Shaping a minibinder against an MmcQ/YjbR family protein

An exposed β-strand offers backbone hydrogen bonds, but a partner must also accommodate the oily and charged side chains around it. That was the problem posed by this site on the MmcQ/YjbR family DNA-binding protein of a Flavobacteriales bacterium. All structures and binding changes described here were computed, not measured.

Target sequence: MSDCNYKMLSSNEIGNVLYCKEYQEMIIGVGTFILKFKDEQPKIFLKALLGTKDEYDLKKNHLVEKVFLKTPVKNMMLALSWEELNLSIDLLQVAFLNLEVSEILAVKI

Starting 94-residue binder: SKEADVVAVTDDGSMTALVAISIEDERTTIKIKVFEDEDEDEEPEWGPFKEFSRRIRIDNLGKDVTIDEAVERARDVIEDMGVNDLTFRLVSAN

The two are predicted to dock like this:
Amino acid sequence: MSDCNYKMLSSNEIGNVLYCKEYQEMIIGVGTFILKFKDEQPKIFLKALLGTKDEYDLKKNHLVEKVFLKTPVKNMMLALSWEELNLSIDLLQVAFLNLEVSEILAVKI
Amino acid sequence: SKEADVVAVTDDGSMTALVAISIEDERTTIKIKVFEDEDEDEEPEWGPFKEFSRRIRIDNLGKDVTIDEAVERARDVIEDMGVNDLTFRLVSAN
């Protein structure tokens, strides 16, 4: 039985972000992956995406076919094109912005 | 023309370098890719994967450039990027 009402926080070409306030659970659908995060995990993930972009920008290496992120699963990395990386960053940044706005509006009531 | 593929690993196993060497009549091209290896003792987390790449083009100036000379040039570049204590192994050559 699901007692969580997921709200869409963002959507773009690579996927979408759903959020449940009751469980503080964020579901991120990106390409062929679904990531379910709780608490601070989505912010840690965004920081990793941004750090990956910075690493490849500093080395001017974004012309490669794929960039790679380490994951919490041993022997597994995410492989993203440069476009997919940027779309994922945008997806999450918009999601966090909309979450913040939603929380501000709820307090004003 | 001569071609070689070389692999190097740091003594502590933290970094691996892949080096592709192409020696032609007028030019030597050295392609370098360096990346971090997994630390067996480290807990995996979300994070960037450390790597860098370089392409070196050398005018041969009518000299016979050897694979050993090209490997030493690659070592110098990798060490300039802060990756030291490399052990190089020739993987293939023609």
């Amino acid at each position: 039985m699901s007692d969580c009402n997921y709200k869409m926080l963002s959507s773009n070409e690579i996927g979408n972000v759903l959020y449940c306030k009751e469980y503080q659970e964020m579901i991120i659908g990106v390409g062929t992956f679904i990531l379910k995060f709780k608490d601070e995990q989505p912010k840690i993930f965004l920081k990793a995406l941004l750090g990956t972009k910075d690493e490849y920008d500093l080395k001017k290496n974004h012309l490669v076919e794929k960039v790679f992120l380490k994951t919490p699963v041993k022997n597994m990395m995410l492989a993203l094109s440069w476009e997919e990386l940027n779309l994922s960053i945008d997806l999450l940044q918009v999601a966090f912005l909309n979450l913040e706005v939603s929380e501000i509006l709820a307090v004003k009531i | 023309s001569k071609e070689a593929d070389v692999v190097a690993v740091t003594d502590d196993g933290s970094m691996t370098a892949l080096v592709a060497i192409s020696i032609e009549d007028e030019r030597t091209t050295i392609k370098i890719k360096v990346f971090e290896d997994e630390d067996e003792d480290e807990e995996p987390e979300w994070g960037p994967f450390k790597e860098f790449s370089r392409r070196i083009r050398i005018d041969n100036l009518g000299k016979d450039v050897t694979i050993d000379e090209a490997v030493e040039r690659a070592r110098d570049v990798i060490e300039d990027m802060g990756v030291n204590d490399l052990t190089f192994r020739l993987v293939s050559a023609n």

At the start, a binder loop laid Trp46 in a hydrophobic patch around target Leu35, Phe37 and Phe45, while binder Gly47 paired with the backbone of target Lys70. Each mutant was compared with its parent, the best design up to that point.

F49S/R54A changed loop residue Phe49, which lay against target Phe68, Lys70 and Met77, and strand residue Arg54, which had no lasting partner. The modelled interface improved greatly, and this mutant became the parent. Ser49 hydrogen-bonded to target Tyr56 and Phe68, and binder Ser53 paired with the backbone of target Glu65 and Lys66. Less bulk probably let the strands meet, though neither substitution was tested alone.

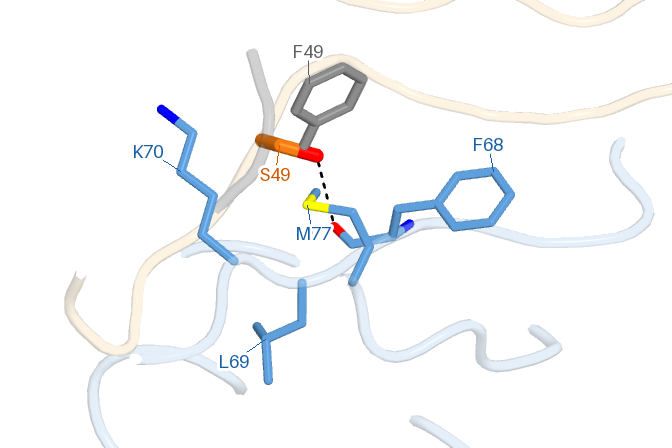
F49S beside target Phe68, Lys70 and Met77, with the old side chain gray, the new one orange and target residues blue. Dashes in these pictures mark polar contacts in a single prediction; only those that persist from model to model count as bonds in the text.

S49V/K50S replaced two loop residues whose backbones bonded to target Tyr56. It was predicted to bind worse. Val49 touched target Phe68, Leu69 and Met77, but the binder shifted and both bonds disappeared, suggesting that hydrophobic contact could not make up for them.

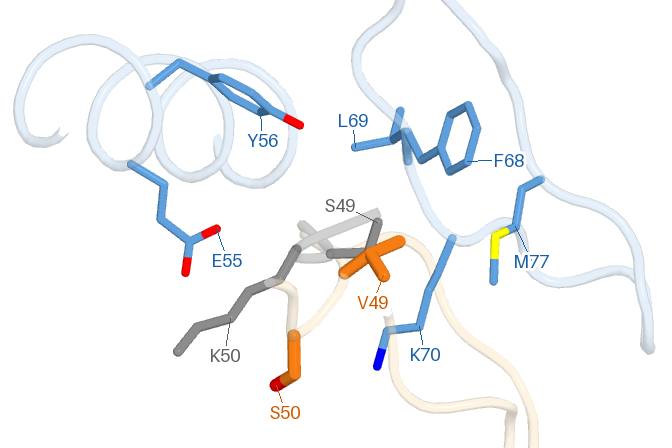
S49V/K50S near target Tyr56, Phe68 and Met77.

W46V/S49Y exchanged the tryptophan in the hydrophobic patch and the serine beside target Phe68. By the model, this mutant was far less likely to bind. It could not be placed reliably, so an underfilled patch and crowding at position 49 remained conjectures.

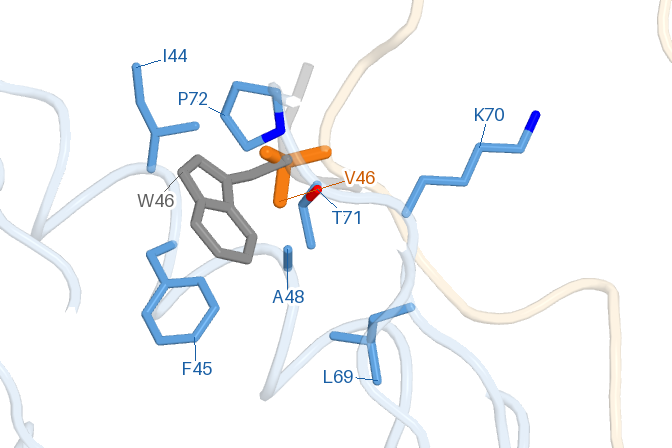
W46V near target Phe45, Leu69 and Pro72.

P48T/S53G altered the proline resting on target helix residues Gly51 and Thr52, and the serine paired with the target strand. Predicted binding diminished. The helix contacts and pairing survived, but the serine's side-chain bond to target Lys66 was lost. Greater backbone flexibility may have been the cost.

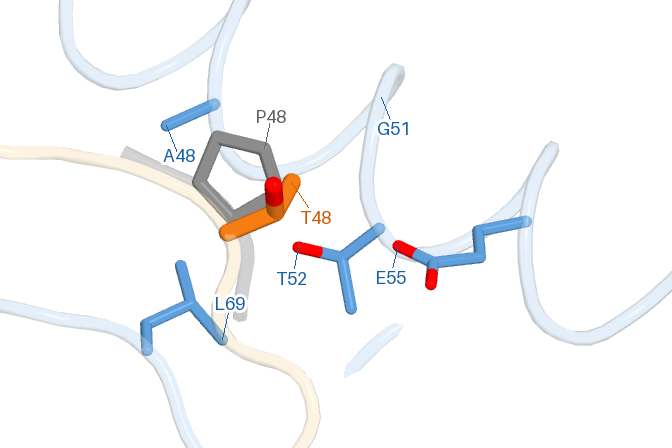
P48T beside target Gly51 and Thr52.

E38Q/D80E changed a loop glutamate grazing target Lys74 and Asn75 and a helix aspartate grazing target Asn61. The pair was predicted to be harmless. Binder Glu80 and Met81 now met target Lys60 instead of Asn61, apparently an even trade.

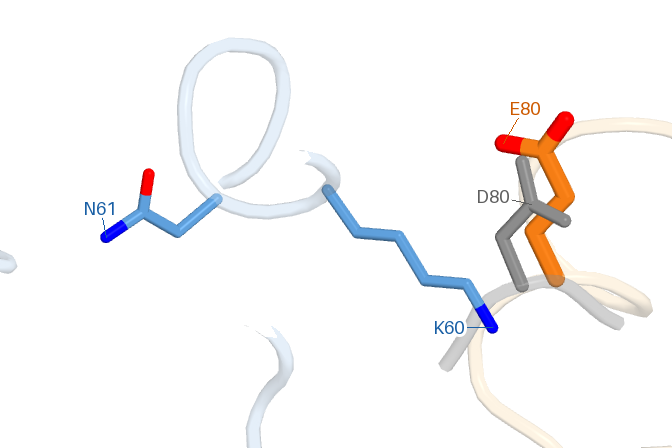
D80E near target Lys60 and Asn61.

In the binder's fourth strand, F52Y/R55V replaced a ring touching target Val64 and an arginine salt-bridged to target Glu65. Predicted binding held steady. Tyr52 also reached target Tyr56, while Val55 kept the backbone bond to target Leu63, hinting that the salt bridge was dispensable.

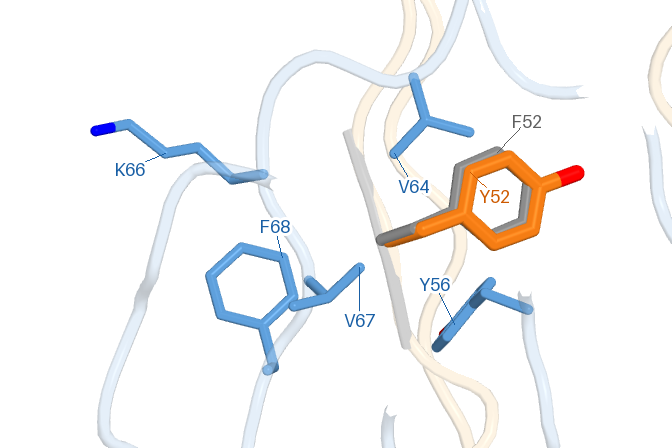
F52Y beside target Tyr56 and Val64.

E45G/E51H removed two loop glutamates: Glu45 brushed target Ile44 and Lys70 through Pro72, and Glu51 bonded through its backbone to target Tyr56 and Phe68. The mutant was predicted to bind better and became the parent. His51 kept those bonds and added contact with target Met77. That contact, a freer loop or the loss of negative charge could have helped.

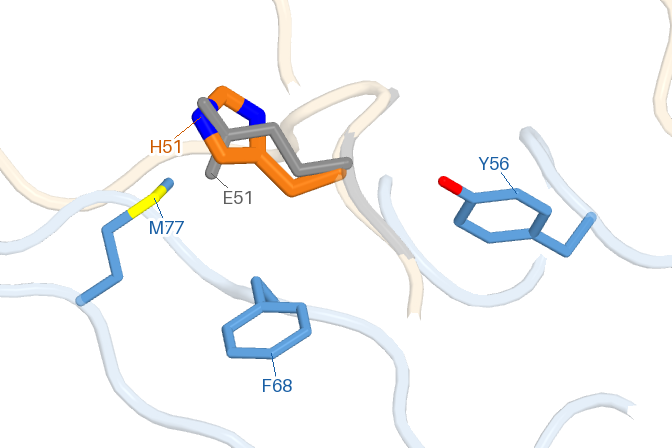
E51H near target Tyr56, Phe68 and Met77.

F52V/R55L changed Phe52, now against target Tyr56 and Val64, and the arginine facing target Glu65. The modelled interface deteriorated. Val52 kept both neighbours, but the salt bridge went, as did the bond from binder Ser49 to target Phe68. Since tyrosine had been tolerated, valine perhaps covered this surface less well than a ring.

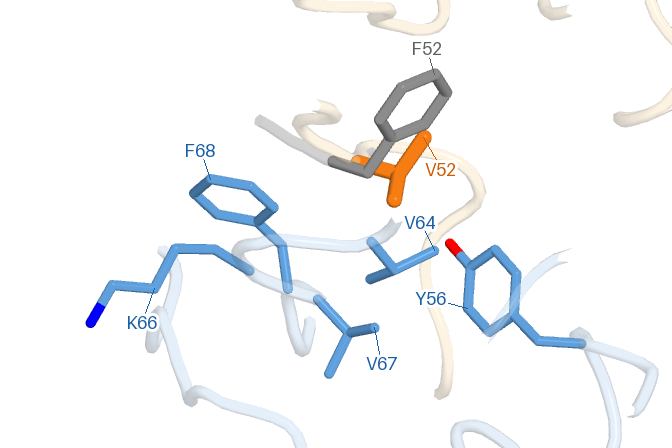
F52V beside target Tyr56 and Val64.

E38D shortened a loop side chain that only skimmed target Lys74. The prediction was essentially unchanged. Asp38 had no persistent partner, and there had seemingly been little to lose.

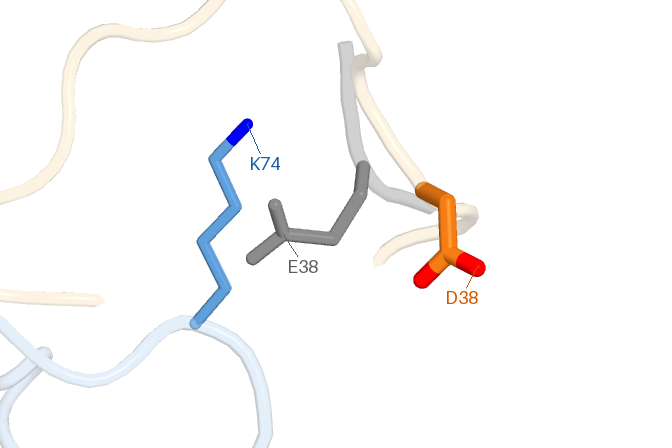
E38D near target Lys74.

G45Q/K50L replaced the glycine near target Lys70 through Pro72 and the lysine whose backbone bonded to target Tyr56. Together they were predicted to be harmful. Gln45 made only glancing contacts and Leu50 lost the bond, possibly because the loop settled differently.

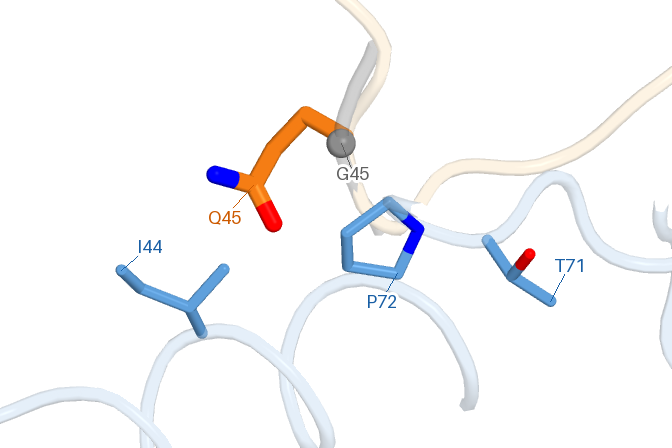
G45Q near target Ile44, Thr71 and Pro72.

S49V/S53M removed two hydroxyls that bonded to the target backbone, at Phe68 and Lys66 respectively. The model rated binding less likely. Both new side chains lay against target Phe68, but the hydroxyl bonds vanished, along with the link from binder Lys50 to target Tyr56. Again, hydrophobic bulk seemed a poor exchange.

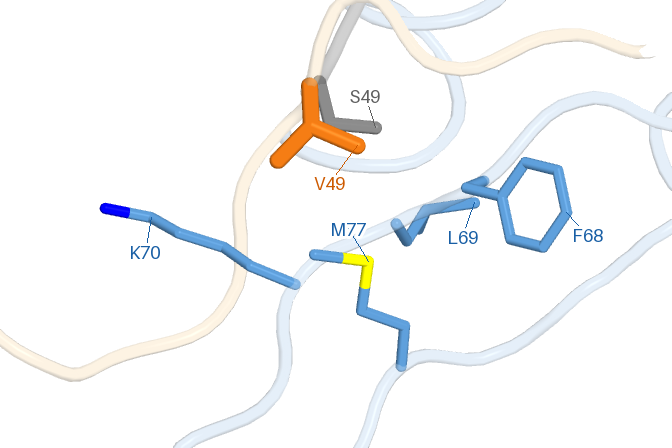
S49V beside target Phe68, Leu69 and Lys70.

H51V/G82W altered the histidine on target Phe68 and Met77 and a loop glycine just reaching target Lys59. The modelled interface fared about the same. Val51 preserved the histidine's packing and Trp82 found no steady partner, which probably explains the indifference.

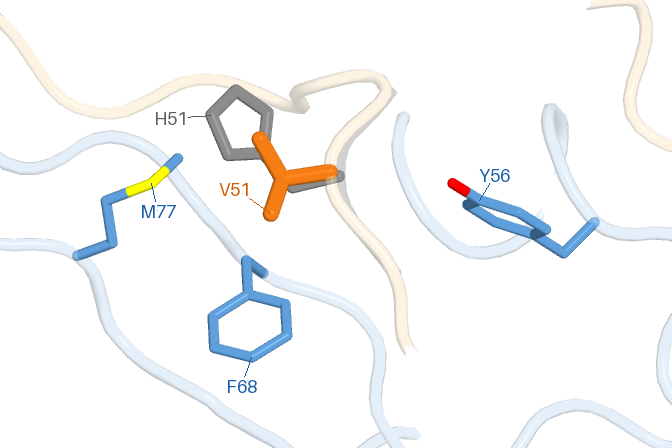
H51V near target Tyr56, Phe68 and Met77.

G47M/H51F enlarged two loop residues paired with the target backbone, at Lys70 and Phe68 respectively. This was predicted to diminish binding. Met47 kept its pairing, whereas Phe51 lost its own despite touching target Phe68 and Met77. The larger ring may have held the backbones apart.

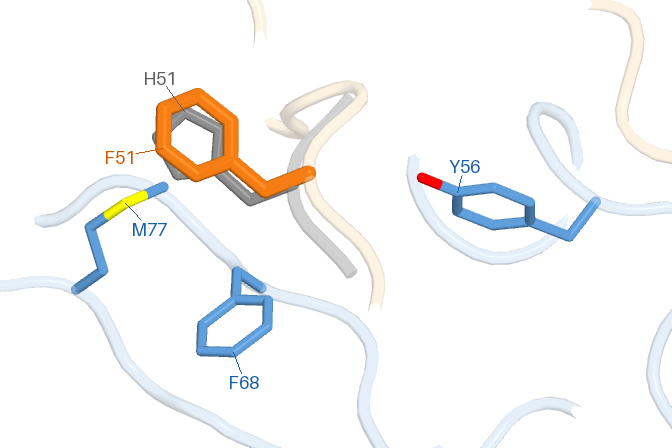
H51F near target Tyr56, Phe68 and Met77.

S49F/R55T restored phenylalanine where serine bonded to target Phe68, and replaced the arginine contacting target Leu63 and Glu65. The modelled interface deteriorated sharply. Phe49 made extensive contacts and Thr55 hydrogen-bonded to target Glu65, but bonds from binder positions 50, 53 and 55 to target Tyr56, Lys66 and Leu63 were lost. A good local fit apparently disturbed the neighbouring strand.

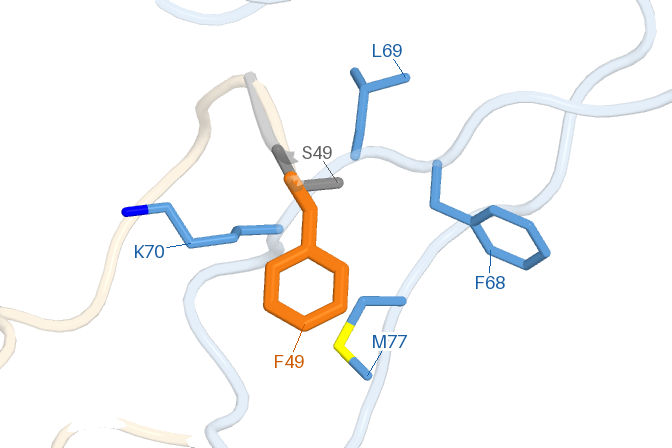
S49F beside target Phe68, Leu69, Lys70 and Met77.

S53N changed only the serine paired with target Glu65 and Lys66. It was predicted to be harmless. Asn53 retained the pairing and rested against target Lys66 and Phe68, perhaps offsetting the missing hydroxyl bond.

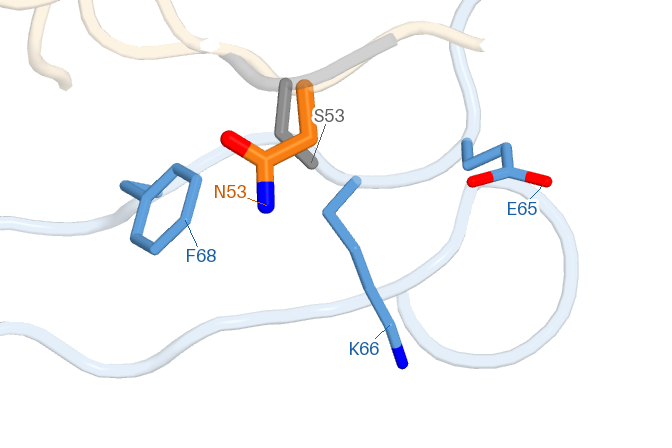
S53N beside target Glu65, Lys66 and Phe68.

R55A trimmed the arginine salt-bridged to target Glu65. By the model, binding was about as likely as before. Ala55 kept the backbone bond to target Leu63, and binder Arg57 took over the salt bridge, which may have cushioned the change.

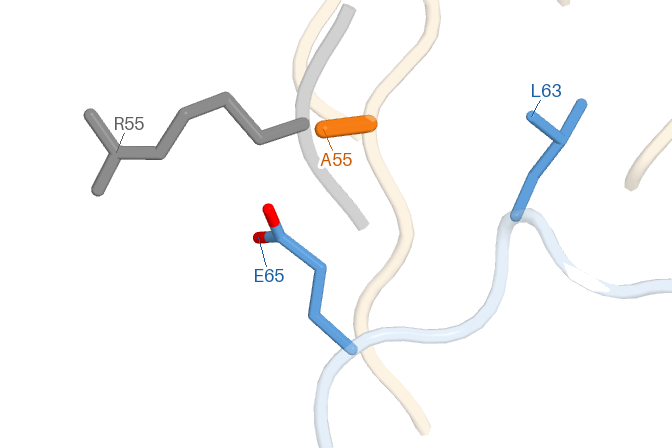
R55A beside target Leu63 and Glu65.

H51G removed the side chain lying on target Phe68 and Met77. The substitution was predicted to boost binding and was carried forward. Binder Gly51 kept only its backbone bond to target Phe68, but binder Trp46 gained contact with target Leu69 and Leu78. Glycine's conformational freedom may have let the loop seat its tryptophan better.

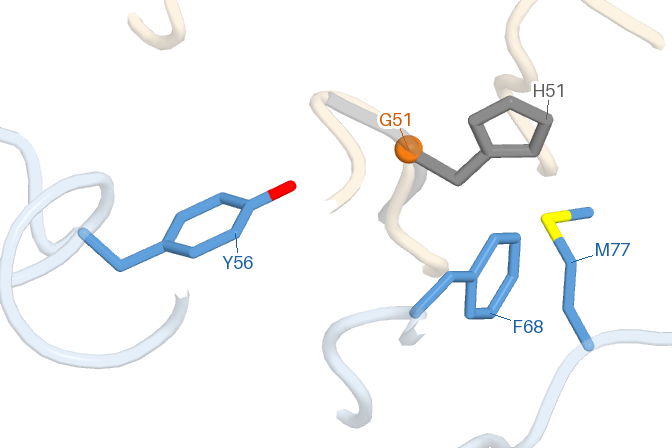
H51G near target Tyr56, Phe68 and Met77.

E42S/A54K replaced a loop glutamate salt-bridged to target Lys70 and the strand alanine against target Val64. The mutant was predicted to bind far worse. The salt bridge disappeared, and although Lys54 bonded to the backbone of target Leu63, binder Arg55 lost its pairing there. Like the original arginine, a long cation at position 54 may have obstructed the strand, though E42S could share the blame.

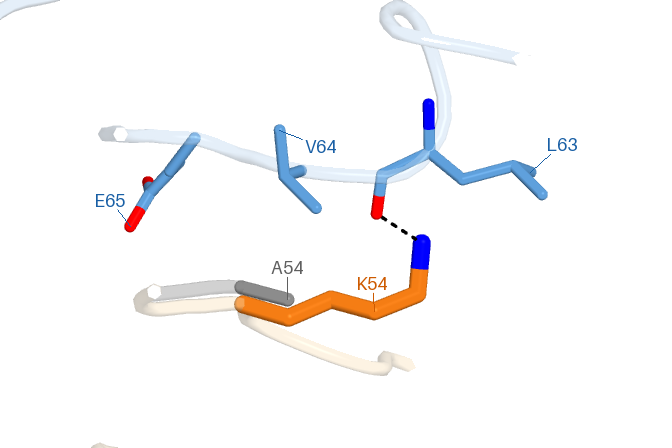
A54K beside target Leu63, Val64 and Glu65.

The best design carried E45G/F49S/E51G/R54A relative to the start. It was predicted to bind far better, with a confidently modelled interface.

Final sequence: SKEADVVAVTDDGSMTALVAISIEDERTTIKIKVFEDEDEDEEPGWGPSKGFSARIRIDNLGKDVTIDEAVERARDVIEDMGVNDLTFRLVSAN

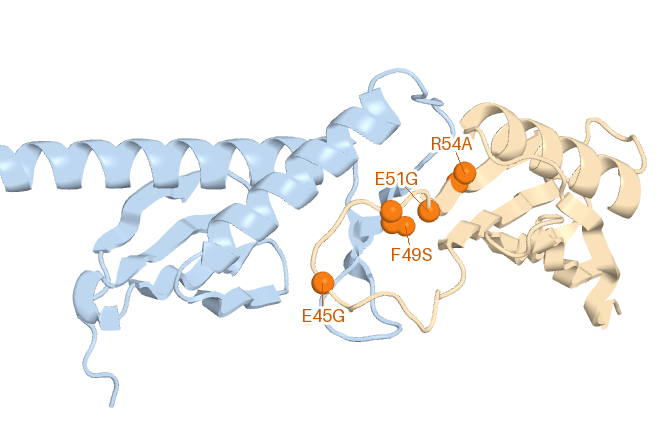
The final complex, with the target pale blue, the binder pale orange and side chains differing from the start as orange spheres.

The predictions favor a binder that follows the target backbone from Leu63 to Lys70, pairing through binder positions 47, 51, 53 and 55. Around this seam, the binder's Trp46 fills the hydrophobic patch, its Pro48 meets the helix, an aromatic residue at 52 covers target Val64, and its Glu36 and Glu42 balance target Lys70. Small residues suit the seam itself: glycine at 47 and 51, serine at 49, serine or asparagine at 53, and alanine at 54. Of the gains, only glycine at 51 was isolated by a single substitution. Binder positions 38, 80 and 82 appear tolerant, and 55 does not require arginine. The models argue against hydrophobic bulk at 49, a long cation at 54, shrinking the rings at 46 or 52, and extra side-chain contact bought at the expense of backbone pairing.